User: The target is an exo-alpha-sialidase from the Terrabacteria group.

Target sequence: MSAKTVRLLVGTKKGLYQIQSDADRKKWTLLEGSYGAPAPIHHASYDPRDGSMYAAINSTWGGSRIEYSRDMGKTWTVSKNPSFPQGSDRTFYQTWHVEPGHAKTPNVIWAGTEPAALWKSLDRGETWELNKALDDQPSRKEWVPGFGGMGLHSIAIDAADPNKMQVGISVGGVYTTNDGGASWTRDNTQVGAPNPTSGETPRPDVFGCIHKLLAHPRVSGVRFMRVHLEVYWRDPGETTWTYRTTGLPTHFGFAAAIHPRDSKTAWCIPLHDTKRTAEDGIAVYKTTDKGATWTRHDQGLPKGAPLESLREGMDNDEFDDVGLYFGTANGDVYASRDEGKSWERIAQYLPYVTSVHAATLE

Starting minibinder: MGSNYENAMAAMEKVYDYSIKKGSSETLYRVFRKLYNYAETGNVEEFKESITEKELKEFKNVFESQKGYMSEEDIEFFKELM

Predicted structure:
């Protein structure tokens, strides 16, 4: 294998777009056409285990569904489901996230939906089964919708053990399984606690509004979590969440990424707490000490523009100099080749970006 | 008086606040989603035709629980939809 490239899967409110890099990540080509327009695509993902792609498609005509591709997005096949079992009182609204499983479970794919539910495929996305143990949780009555609906969007699989997983629900909190989804425990300890600096109590939610929960892909037990108003870290063996917002300019945000090899390095994009845009100009904050301190980076980003990177709008590649990518609600995509130190706009005039997934192609 | 969008968002917030106090349900979630659709359409008759008797009962429960925290404009909006 002579050189790596990057393929970005860009989910938008009007279809899926793909952007391909050259080997140096210096030239970017928006591939011809979109897939699935005018349907909103909340998320799309690339499975490095077999090269498949998955899309969470929310068409008013064809319904909310999952589609998969075996040929790098040239053709797509509609999954036979997910759908709630006969007799369920649930109304299926949207698909939110499709997560390839652990390497030790080669055909397993996971998905999250609205209303918040977890789905498992054993056949590489052709069919899906509802995780009843999570759906039957007594504390489900405490889950409430955010303005985006009540969605399960984060599916964090432990780097070493595919039976250890966490899911993030907005607004429902974090649930943890250690037995492959046969049982779940609510895992919100210290999430939504009073601000340790000001002493102010956040709005009384039953539990936190999770925006992104990341498992480190190589270091078991490490977690980085972006909650509605706060940022948290977890080390192996811990049973609480460590507050890590100190040093950020605001509390609110969505965008988050974790270094694919270094378990102490992560990025996030703070947004204004009430206006929900980057009022003072968008910037990416980097930690190298598990969120204890944060460094601002904005070189190459527009100054004073009230941009927003929402939902699953940020991801990283697997290059030695880790590339970072984020999309914005106004249809821009920004890239960094130097771990977030400097940025360039590699696409513009896309529909509202909801997700960016970076596939490192080798 | 606020726009249809602003009025519907305020009502959705009251459904949210009620759900925090009393617990959520599939019925309350359907009410929330139908208010969201109303925010986009402004169509009172469509909302009323879409809402079931069980959902309307829950919408009225939200109103009674939350009315002490509503402006006169918010109260009038809820009554128009009931």

Model: All structures and binding outcomes here are computed predictions, with nothing measured in an assay.

User: What does E26→K do in the binder's second helix?

Model: It is predicted to impair binding severely. E26 forms salt bridges with the target's R90 and R140, whereas the lysine variant has no reliable bound position. A positive charge is probably repelled by those arginines.

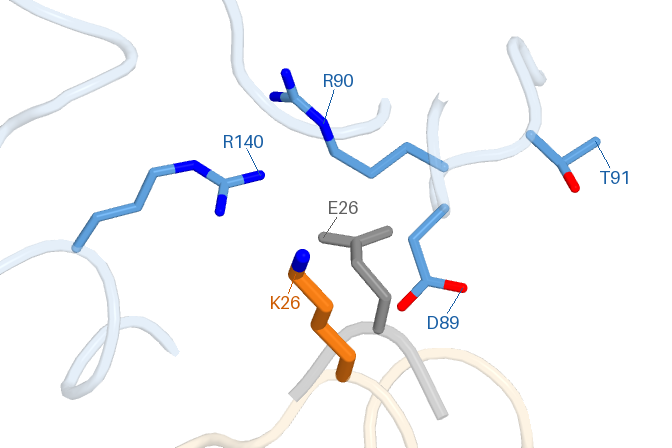
E26→K, with the old side chain in gray, the new one in orange, and target residues D89, R90, T91 and R140 in blue. In every panel, a dashed line is a polar contact in that particular model; a bond that most other predictions lack is treated as absent in the text.

User: And E26→D?

Model: This variant ranks higher and becomes the best design so far. The shorter acid still rests against the target's D89 and R90 and pairs with R90, though it loses the R140 bridge and sits near D89's like charge. The binder's K54, in the fourth helix, gains a salt bridge with D89, which may outweigh those costs.

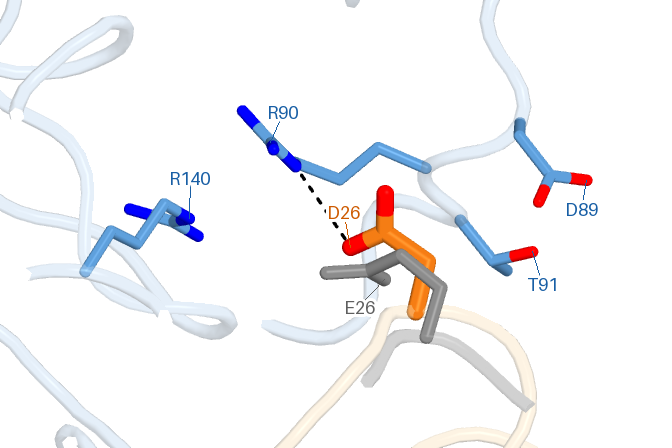
E26→D beside the target's D89, R90, T91 and R140.

User: Keeping D26, what about F32→M together with R33→F?

Model: Computed binding goes down sharply. On the second helix, F32 lies against the target's P145 and F147, while R33 meets its Y93 and pairs with its E114. The variant cannot be placed with confidence, and this result does not separate the effects of the two changes.

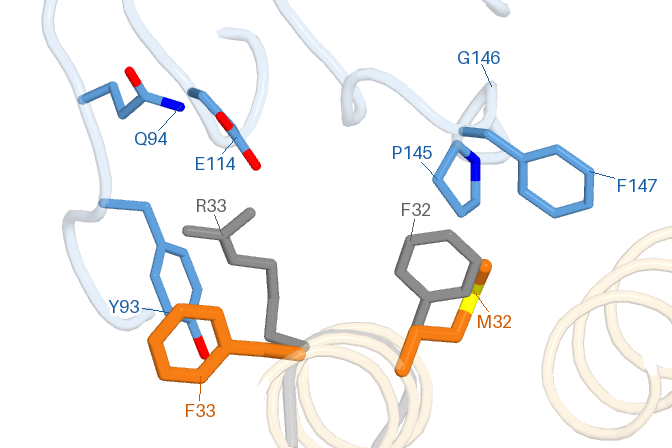
F32→M and R33→F laid onto the earlier design's pose, near target residues Y93, E114, P145 and F147.

User: How does Y29→I fare?

Model: It ranks lower than the best design so far. Y29 reaches from the second helix to the target's Y93, E114, P115, P145 and M150, hydrogen bonding to E114 and the M150 backbone. Isoleucine touches only M150, so it seems too short to fill this site. The binder's S24 also loses a hydrogen bond to the target's K141 backbone.

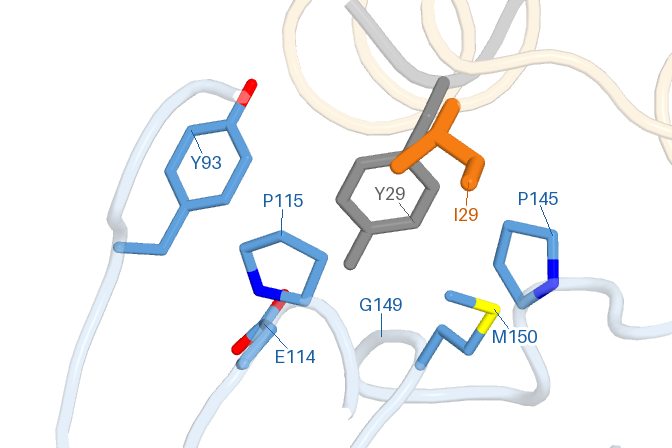
Y29→I among the target's Y93, E114, P115, P145 and M150.

User: What happens with D26→R?

Model: The variant ranks far lower. Aspartate's salt bridge with the target's R90 is no longer possible, and no dependable complex emerges. As with lysine, charge repulsion is the likely cause.

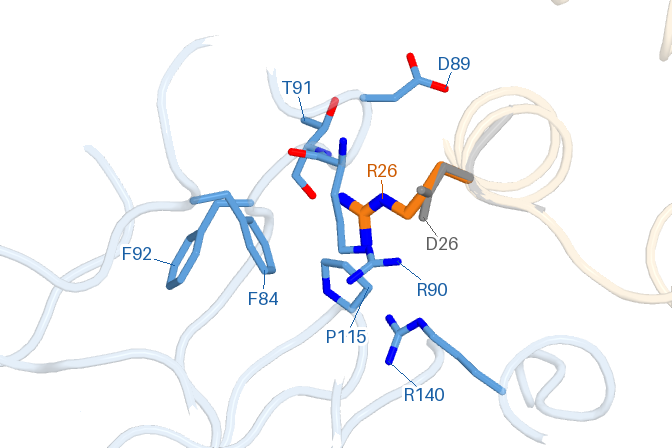
D26→R overlaid on the earlier design's pose, with target residues D89, R90 and R140.

User: What about R33→E?

Model: This change is predicted to impair binding greatly. It puts an acid where R33 pairs with the target's E114, and the binder's placement becomes uncertain. An attraction has probably turned into a repulsion.

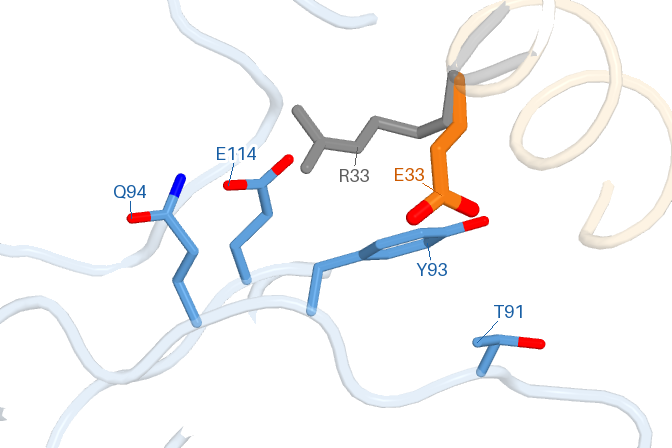
R33→E laid onto the earlier design's pose, near the target's Y93, Q94 and E114.

User: And F32→W?

Model: Computed binding goes up, so W32 is carried forward. Tryptophan keeps the contact with the target's P145 and trades F147 for G149 in the same loop. The binder's M12 also loses touch with F147. The broader ring may fit better along the backbone that glycine leaves exposed, though the contacts alone do not establish this.

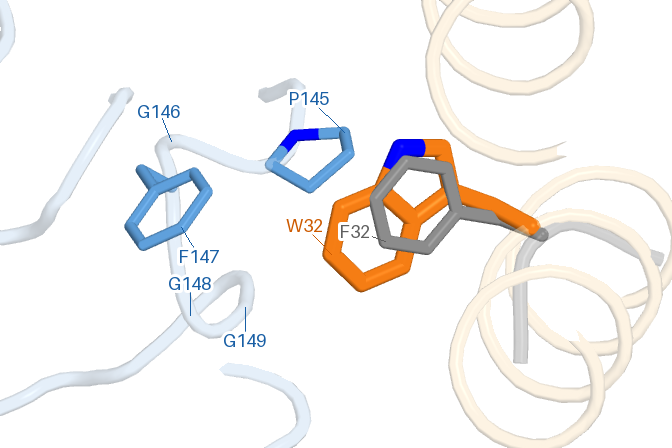
F32→W beside target residues P145, F147 and G149.

User: With W32 in place, what does R30→K do?

Model: It ranks lower. Both side chains make a salt bridge from the second helix to the target's D89 and hydrogen bond to its backbone, but lysine leans on the target's R90 instead of T91. The binder's S24 settles against the target's K141 while losing hydrogen bonds to the R140 and K141 backbones, and the binder's D26 is no longer close to D89's charge. Arginine's shape seems to matter as well as its charge.

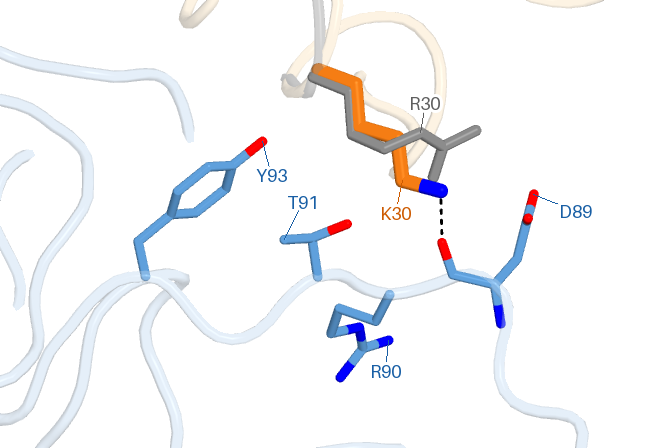
R30→K with the target's D89, R90, T91 and Y93.

User: And R30→L?

Model: Computed binding drops steeply, and the prediction finds no convincing arrangement. Leucine's side chain can make neither the salt bridge nor the hydrogen bond with the target's D89, which may explain why it costs more than lysine.

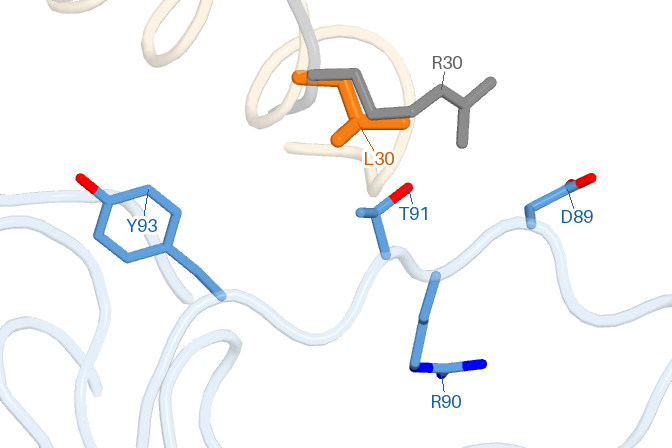
R30→L near target residues D89, R90, T91 and Y93.

User: What comes of Y36→K?

Model: It is predicted to improve binding, and K36 joins the best design so far. Y36, further along the second helix, has no consistent contact with the target, and lysine only grazes the target's F147. The binder's D26 gains a salt bridge with the target's R140, so the benefit may be indirect.

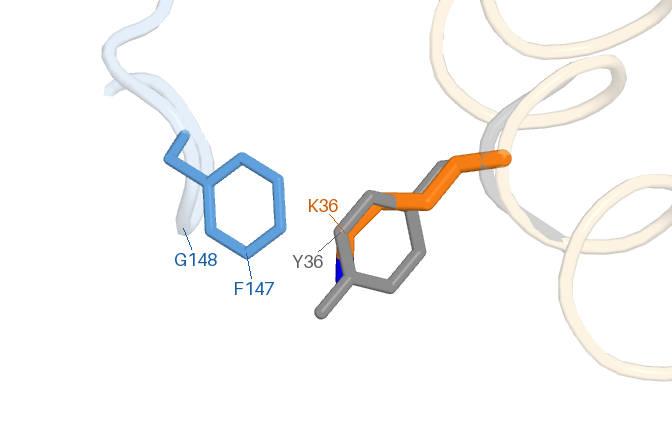
Y36→K beside the target's F147 and G148.

User: On that design, how does D26→H do?

Model: It ranks much lower. Histidine lies against the target's D89, R90 and R140, but aspartate's salt bridges to the arginines are gone, and the binder's R30 loses contact with the target's T91. Filling this space without a negative charge appears insufficient.

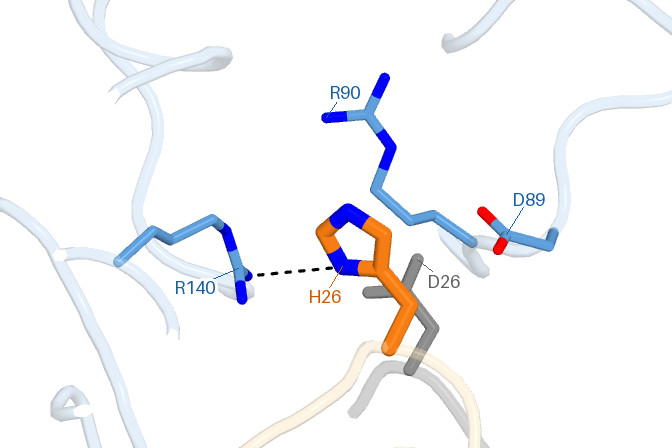
D26→H with target residues D89, R90 and R140.

User: What about Y29→F?

Model: Computed binding goes down. Phenylalanine keeps the same neighbours as tyrosine, but without the hydroxyl it loses the hydrogen bonds to the target's E114 and M150 backbone. This suggests that those bonds add to what the ring provides.

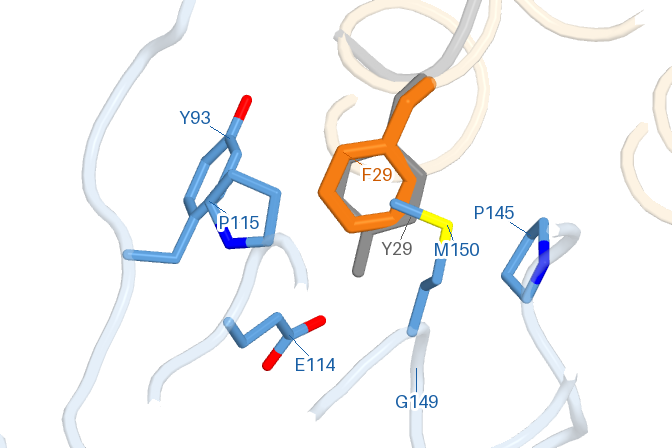
Y29→F among the target's Y93, E114, P115, P145 and M150.

User: What does R33→S do?

Model: The variant ranks far below the best design so far, with no trustworthy bound structure. Serine is uncharged and probably too short to reach the target's Y93 and E114. Losing arginine's interactions thus seems costly even without a charge reversal.

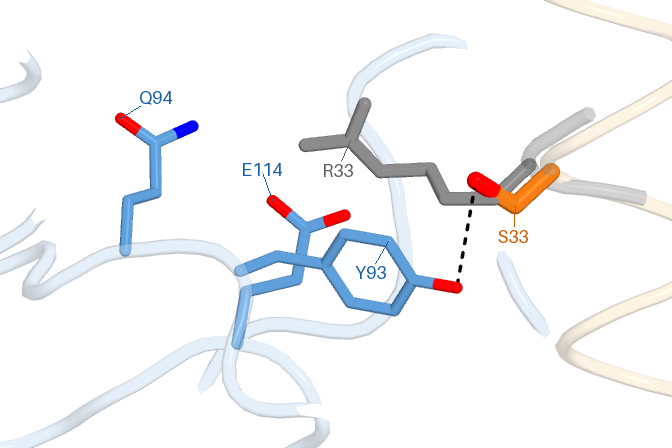
R33→S near target residues Y93, Q94 and E114.

User: And D26→L?

Model: Leucine is predicted to impair binding heavily. It cannot replace the salt bridges with the target's R90 and R140, and how the binder sits is left unresolved. Like the lysine, arginine and histidine variants, it points to a need for an acid here.

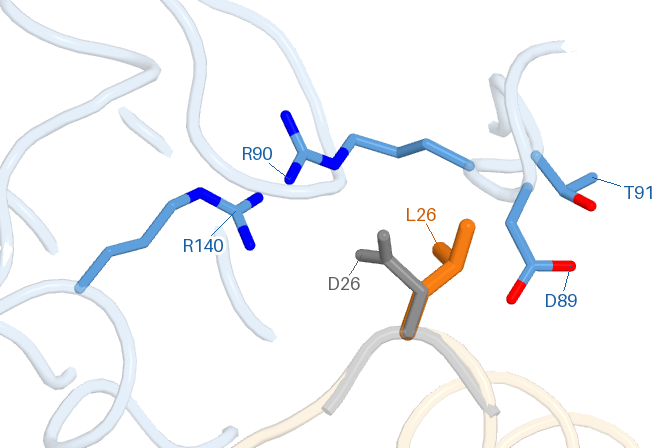
D26→L superimposed on the earlier design's pose, beside the target's D89, R90 and R140.

User: How about S19→M together with Y38→V?

Model: This variant ranks higher, and both changes are kept. On the first helix, S19 only brushes the target's V144, whereas methionine lies against V144 and P145, a nonpolar surface that plausibly suits it. Position 38, on the second helix, has no lasting target contact before or after. The binder's S24 now rests on the target's K141 but loses hydrogen bonds to the R140 and K141 backbones, and the binder's D26 loses its bridge to R140. Neither change appears alone, so neither can take the credit.

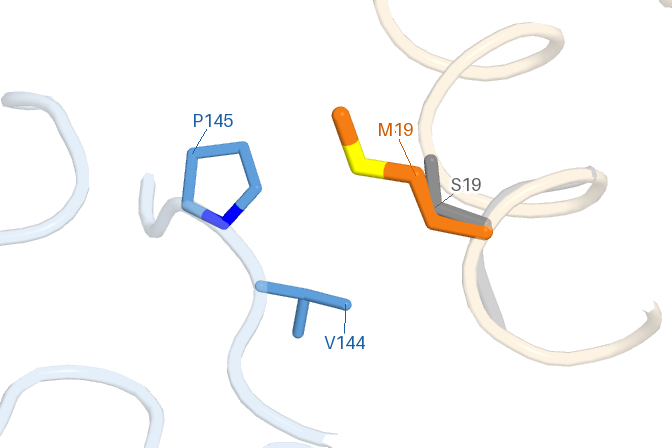
S19→M with target residues V144 and P145.

User: Which design ranks highest overall?

Model: The one carrying S19→M, E26→D, F32→W, Y36→K and Y38→V. It ranks far higher than the start, and its interface is predicted with confidence.

Its sequence: MGSNYENAMAAMEKVYDYMIKKGSSDTLYRVWRKLKNVAETGNVEEFKESITEKELKEFKNVFESQKGYMSEEDIEFFKELM

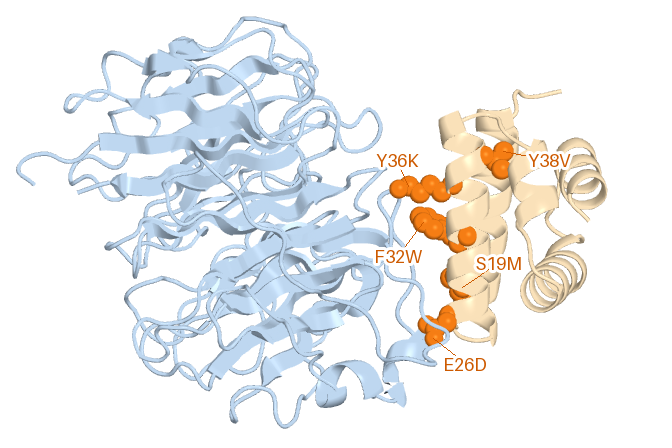
The whole final complex, with the target in pale blue, the binder in pale orange, and side chains that differ from the start as orange spheres.

User: What does this target want from a binder?

Model: The predictions favor a second helix that matches the target's charges. That means an acid at 26 facing the target's R90, preferably aspartate, and arginines at 30 and 33 facing its D89 and E114. They also favor tyrosine at 29, for both its ring and its hydroxyl, and tryptophan over phenylalanine at 32, against the target's P145 and G149.

Around this core, the binder's M9, Y16, M19 and I20 cover the target's nonpolar V144, P145 and F147. Its loop residue S24 hydrogen bonds to the target's backbone, and its K54 pairs with the target's D89. Lysine is favored over tyrosine at 36 despite little contact, while M19 and V38 are supported only as a pair.

Computed binding suffers most from a positive or neutral side chain at 26, leucine at 30, or the loss of arginine at 33. Even the conservative changes Y29→F and R30→K rank lower and are best avoided.